User: What is the target, and where does this antibody Fv sit on it?

Target: MNDLTKLSLADLKRRLQTLEEEREELEEEKNYVLRQTGLHISAVKAQKYQSESEALAQSIAEIKAELAKRG

Starting design: VH: QVQLVQSGAEVKKPGASVKVSCKASGYTFTNYAIHWVRQAPGQGLEWMGRINLRFPAKKYAPRLQDRVTMTRDTSTSTVYMELSSLRSEDTAVYYCARIEELDPVDYWGQGTTVTVSS VL: DVVMTQSPLSLPVTLGQPASISCKSSQSLVNSSGVNYLHWFQQRPGQSPRRLIYKASERSSGVPDRFSGSGSGTDFTLKISRVEAEDVGVYYCMQSIQTPWTFGQGTRLEIK

Advisor: The target is 50S ribosomal protein L29 from Eubacteriales. Its mostly helical site combines basic R14 and R15, acidic D11, E22, E25 and E29, and a hydrophobic patch around L19, A55 and L56. Numbering is sequential along each chain. All structures and binding effects here are model predictions, and experiments might show otherwise.

User: In the first round, how does heavy-chain N52R look for binding? The asparagine hydrogen-bonds to target E22.

Advisor: Poor; predicted binding deteriorates sharply, and no reliable pose emerges. Arginine complements the glutamate's charge but may be too long for this spot. The starting design remains the template.

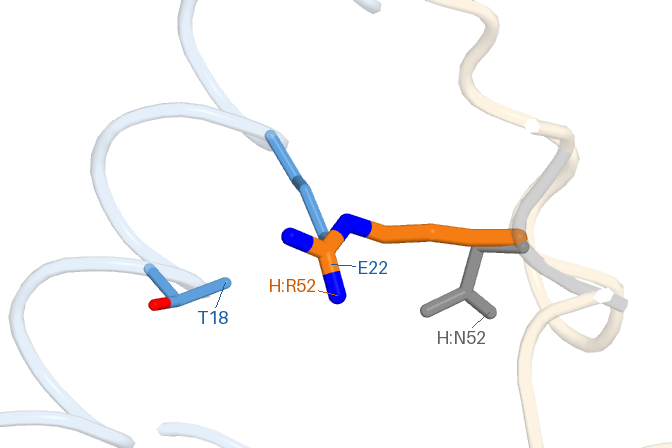
Heavy-chain N52R is overlaid on the template's pose near target T18 and E22, with the old side chain gray, the new orange and target residues blue. Throughout, dashed lines are the polar contacts of just the one model drawn; the description keeps to bonds found in a majority of the models.

User: Would heavy-chain E100D disrupt binding? The glutamate has no lasting target contact.

Advisor: No, it enhances predicted binding. The aspartate forms a salt bridge with target R15, probably because the shorter side chain positions the same charge better. E100D joins the template.

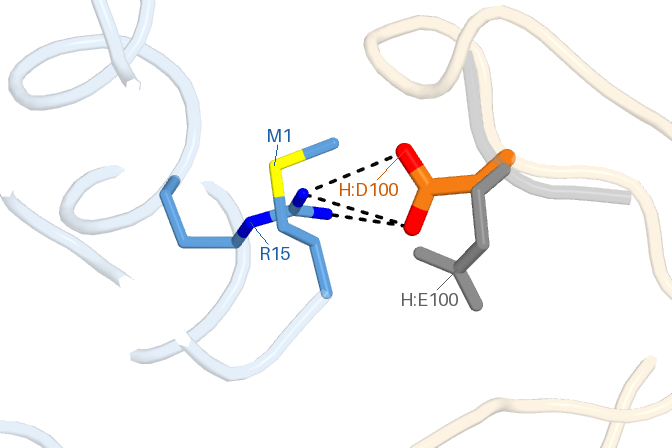
Heavy-chain E100D is shown with target M1 and R15.

User: Heavy-chain R50 now forms salt bridges with target E22 and E25. How does R50N affect recognition?

Advisor: Recognition is predicted to suffer. Asparagine holds no steady contact, and the bridge from heavy-chain K58 to target E29 also goes. This acidic stretch seems to need a long, positive partner, so arginine stays.

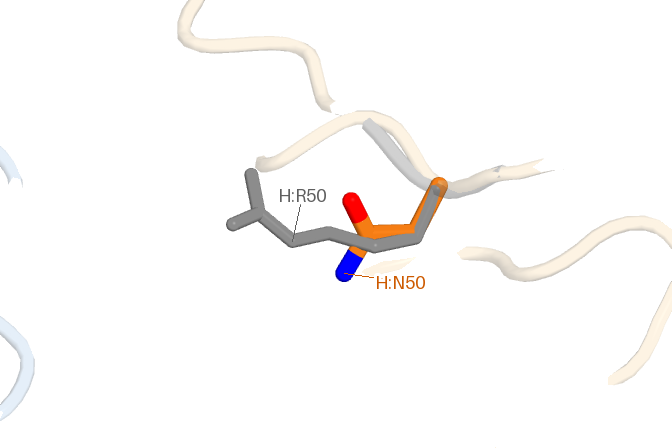
Heavy-chain R50N is shown with the template overlaid on the new pose.

User: Heavy-chain E101 rests against target R14 and forms a salt bridge with it. Does E101D make the binder stick better?

Advisor: No, computed binding is far worse. Aspartate keeps the bridge but loses the packing, suggesting that glutamate's extra length matters. Heavy-chain R50 also loses its bridge to target E22, and heavy-chain F55 its packing against target E52. Glutamate stays.

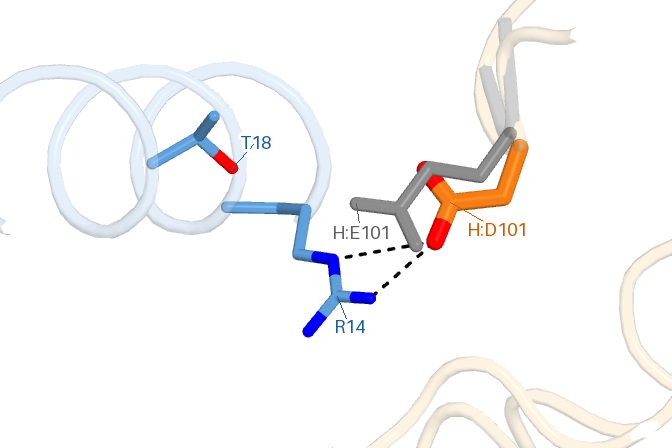
Heavy-chain E101D is shown with target R14 and T18.

User: Heavy-chain L102 nestles against target D11, R14 and R15. Give a verdict on L102K: tighter, looser or the same?

Advisor: Much looser in the prediction, with no dependable pose. A positive charge beside two target arginines is plausibly repelled. The template keeps leucine.

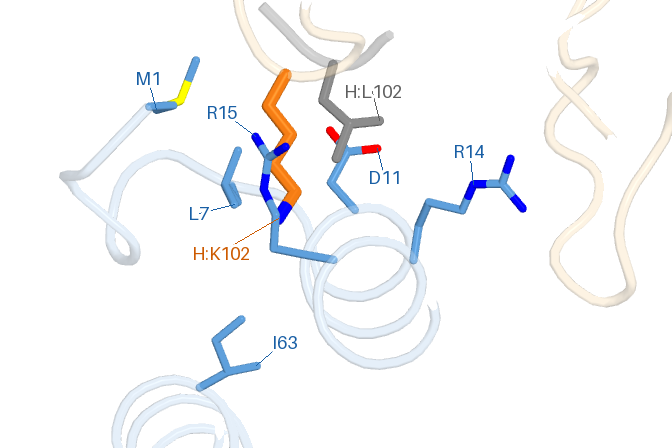
Heavy-chain L102K is overlaid on the template's pose near target D11, R14 and R15.

User: How does heavy-chain L102I look, at that same position?

Advisor: Unremarkable, with predicted binding about unchanged. Isoleucine contacts target D11 and R15, though both it and heavy-chain E101 lose packing against target R14. A similar hydrophobic side chain apparently suffices, but leucine stays.

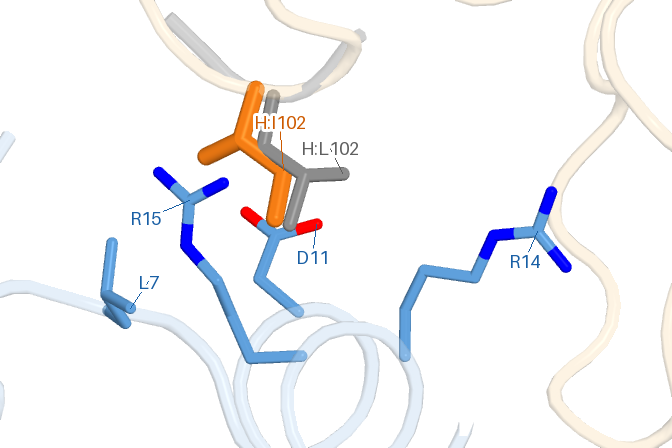
Heavy-chain L102I is shown with target L7, D11, R14 and R15.

User: Would heavy-chain Y32K/P56A/E101V disrupt binding? The tyrosine touches target M1, the proline target E52, and the glutamate pairs with target R14.

Advisor: Yes, modelled binding is badly disrupted, and the pose is uncertain. Removing the glutamate's charge may contribute, but this round cannot separate the three substitutions. None is kept.

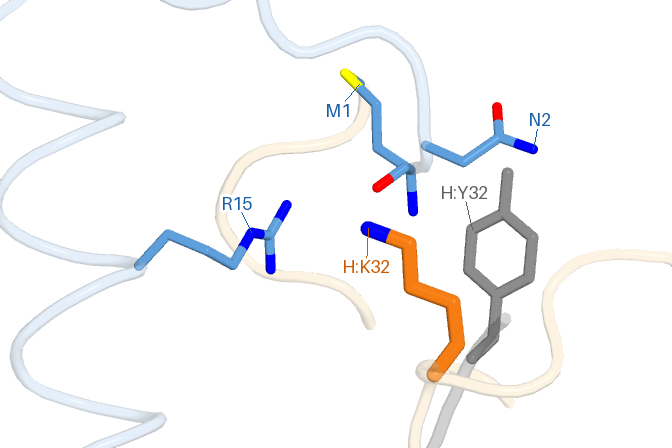
Heavy-chain Y32K is overlaid on the template's pose near target M1, N2 and R15.

User: Light-chain N31 only grazes target R14. What does N31R do to recognition?

Advisor: Predicted recognition suffers greatly. There is no trustworthy pose to inspect, but a bulky cation could crowd or repel target R14. The template is unchanged.

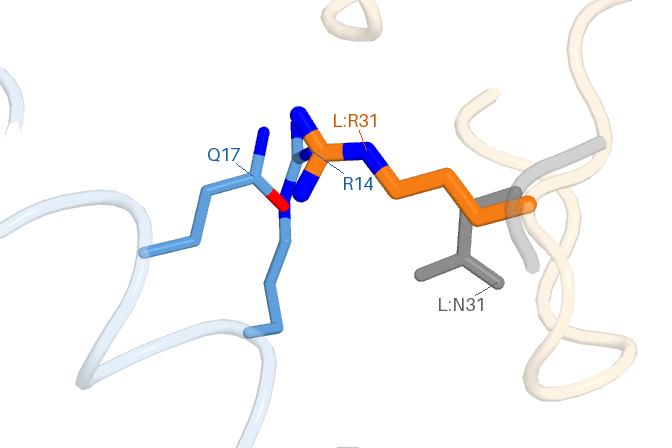
Light-chain N31R is overlaid on the template's pose near target R14 and Q17.

User: Heavy-chain F55 lies against target L19, E22, L26, E52, A55 and L56. Does F55T improve the grip?

Advisor: No, it makes predicted binding worse. Threonine reaches only target L56 and is probably too small to cover the hydrophobic patch. Heavy-chain K59 gains a salt bridge to target E25, while heavy-chain K58 loses its bridge to target E29. Phenylalanine stays.

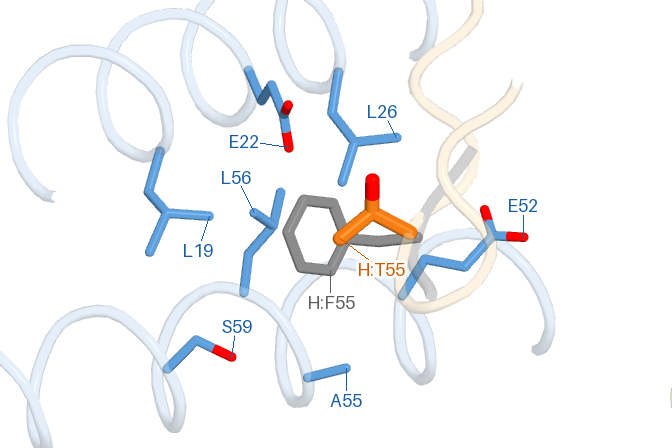
Heavy-chain F55T is shown with target residues including L19, L26, A55 and L56.

User: Is heavy-chain L53P/P56N/D103E tighter, looser or the same? The leucine has no stable contact, the proline meets target E52, and the aspartate meets target M1.

Advisor: Tighter, by prediction. Heavy-chain E103 forms a salt bridge with target R15, heavy-chain N56 brushes target L26, E29, K48 and E52, and heavy-chain P53 makes no lasting contact. Meanwhile, target E22 loses its bridge to heavy-chain R50 and its packing with heavy-chain F55, and target S59 loses a hydrogen bond to heavy-chain R54. The new bridge or an altered loop shape might help, but no substitution can be credited alone. All three enter the template.

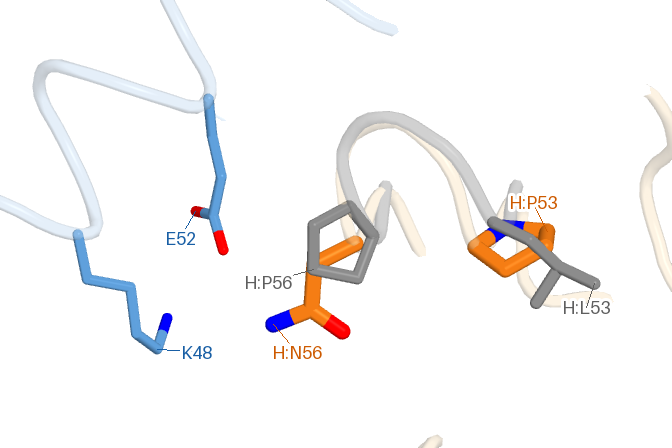
Heavy-chain L53P/P56N is shown with target K48 and E52.

User: How does heavy-chain R54K/E103D with light-chain N31S look? The arginine skims target M1 and S59, the glutamate pairs with target R15, and the asparagine grazes target R14.

Advisor: Unremarkable, with computed binding about level. Lysine skims target S59, aspartate brushes target M1, and serine has no steady partner. Heavy-chain L102 also loses packing against target R14. The glutamate's bridge appears dispensable in this combination. The template stands.

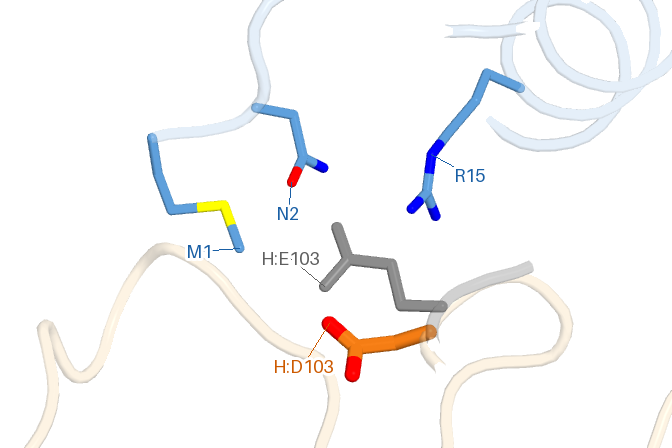
Heavy-chain E103D is shown with target M1, N2 and R15.

User: Would heavy-chain V105D disrupt binding? The valine makes no consistent target contact.

Advisor: No, predicted binding looks undisturbed, probably because aspartate does not engage the target either. Light-chain I97 gains a backbone hydrogen bond to target R14 without evident benefit. Valine stays.

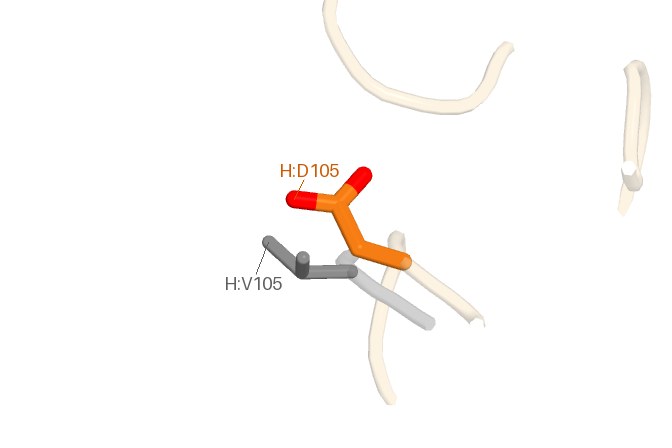
Heavy-chain V105D is shown in close-up.

User: Heavy-chain L102 still sits against target D11, R14 and R15. How does L102M affect recognition?

Advisor: Modelled recognition is essentially the same. Methionine keeps all three contacts, although heavy-chain E101 loses packing against target R14 and heavy-chain E103 its bridge to target R15. This fits a position that accepts several hydrophobic shapes. Leucine is retained.

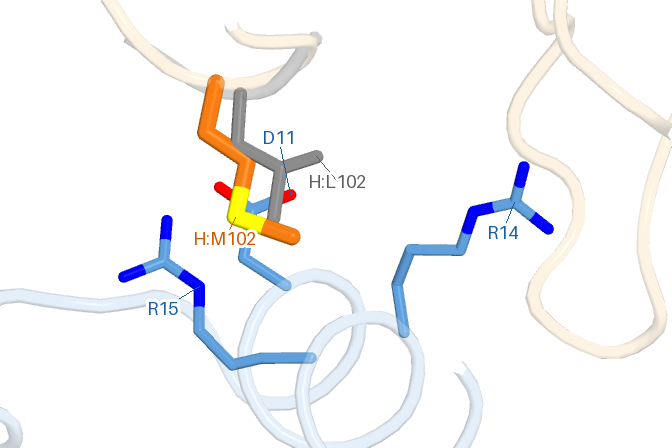
Heavy-chain L102M is shown with target D11, R14 and R15.

User: Does heavy-chain R54K alone make the binder stick better? The arginine has only glancing contact with target M1 and S59.

Advisor: No, expected binding stays roughly where it was. Lysine hydrogen-bonds to target S59, but this seemingly peripheral contact brings no clear advantage. The template keeps arginine.

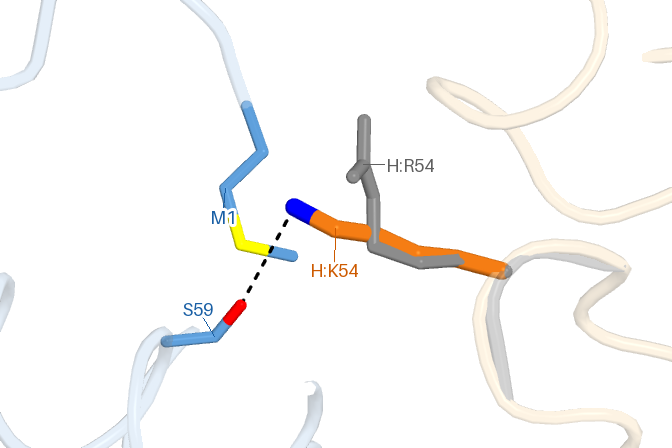
Heavy-chain R54K is shown with target M1 and S59.

User: What is the verdict on heavy-chain F55W/E103M with light-chain S33W? The phenylalanine covers target L19, A55 and L56, the glutamate bridges to target R15, and the serine touches target A10.

Advisor: About the same predicted binding. Heavy-chain W55 keeps the patch, adds target L26, E52 and S59, and hydrogen-bonds to target E22. Light-chain W33 lies against target A10 and K13, hydrogen-bonding to the alanine's backbone, and light-chain I97 gains a backbone hydrogen bond to target R14. Heavy-chain M103 merely brushes target L7 and R15. Gains and losses may cancel, but the contacts alone do not explain the result. None is carried forward.

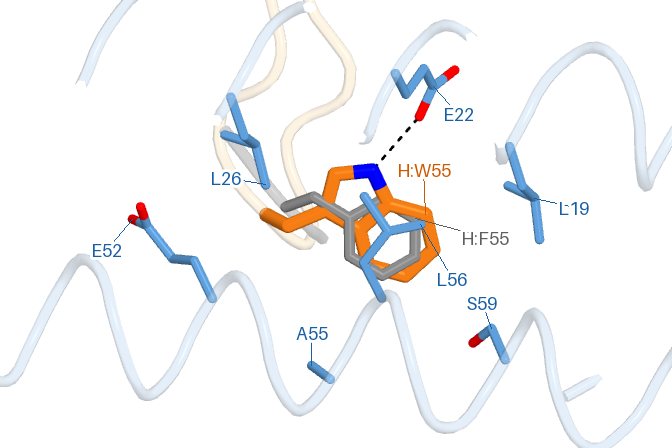
Heavy-chain F55W is shown with target residues including L19, E22, A55 and L56.

User: How does heavy-chain N52K look? The asparagine rests against target E22 and hydrogen-bonds to it.

Advisor: Poor; predicted binding deteriorates. Lysine keeps the packing and forms a salt bridge with target E22, but neighbouring contacts shift. Heavy-chain R50 switches its bridge from target E25 to E22, heavy-chain K59 bridges to target E25, and heavy-chain N56 settles against target E52. Heavy-chain A57 and K58 lose their contacts with target E22 and E29, respectively. As with arginine, a long cation seems to fit badly here. Asparagine stays.

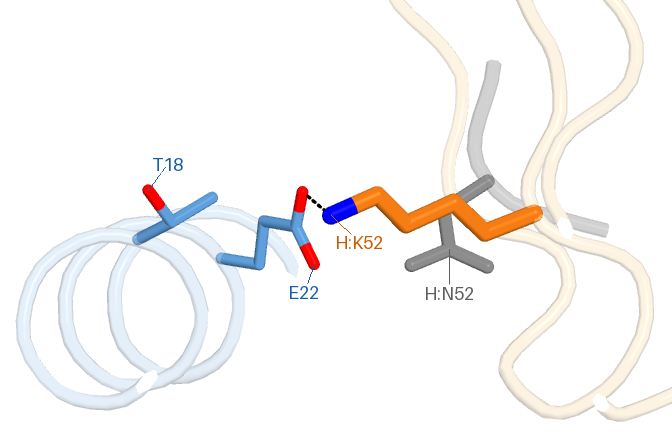
Heavy-chain N52K is shown with target T18 and E22.

User: Which design ranks best, and what does this target want from a binder?

Advisor: The best carries heavy-chain L53P/P56N/E100D/D103E. It is predicted to bind far better than the start, with a confidently modelled interface.

Its sequence is: VH: QVQLVQSGAEVKKPGASVKVSCKASGYTFTNYAIHWVRQAPGQGLEWMGRINPRFNAKKYAPRLQDRVTMTRDTSTSTVYMELSSLRSEDTAVYYCARIDELEPVDYWGQGTTVTVSS VL: DVVMTQSPLSLPVTLGQPASISCKSSQSLVNSSGVNYLHWFQQRPGQSPRRLIYKASERSSGVPDRFSGSGSGTDFTLKISRVEAEDVGVYYCMQSIQTPWTFGQGTRLEIK

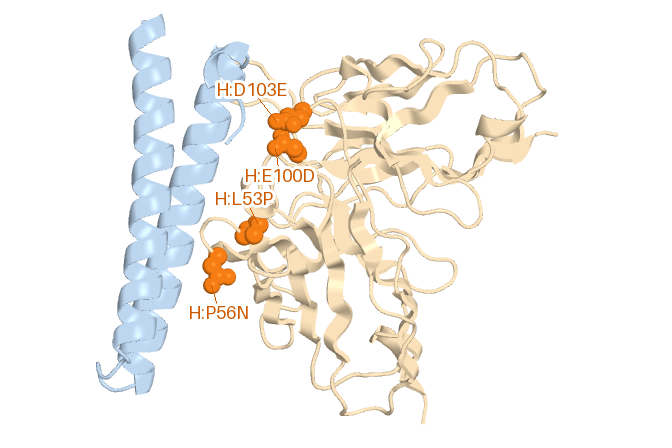
The whole complex shows the target in pale blue and the binder in pale orange, with side chains that differ from the start as orange spheres.

The predictions favor acids of the right length facing the target's arginines: heavy-chain D100 for target R15 and heavy-chain E101 for target R14. Beside them, heavy-chain position 102 suits a hydrophobic residue, with leucine, isoleucine and methionine comparable.

Along the target's acidic stretch, they favor compact, polar heavy-chain N52 at target E22 and long, positive heavy-chain R50 at target E25. The hydrophobic patch suits an aromatic ring at heavy-chain position 55. Salt bridges from heavy-chain K58 to target E29 and light-chain K55 to target D11 also appear in the modelled interface, though no round tests them directly.

The predictions argue against long cations at heavy-chain positions 52 and 102 or light-chain position 31, and against shortening heavy-chain R50, F55 or E101. An added contact is best judged together with what its neighbours lose.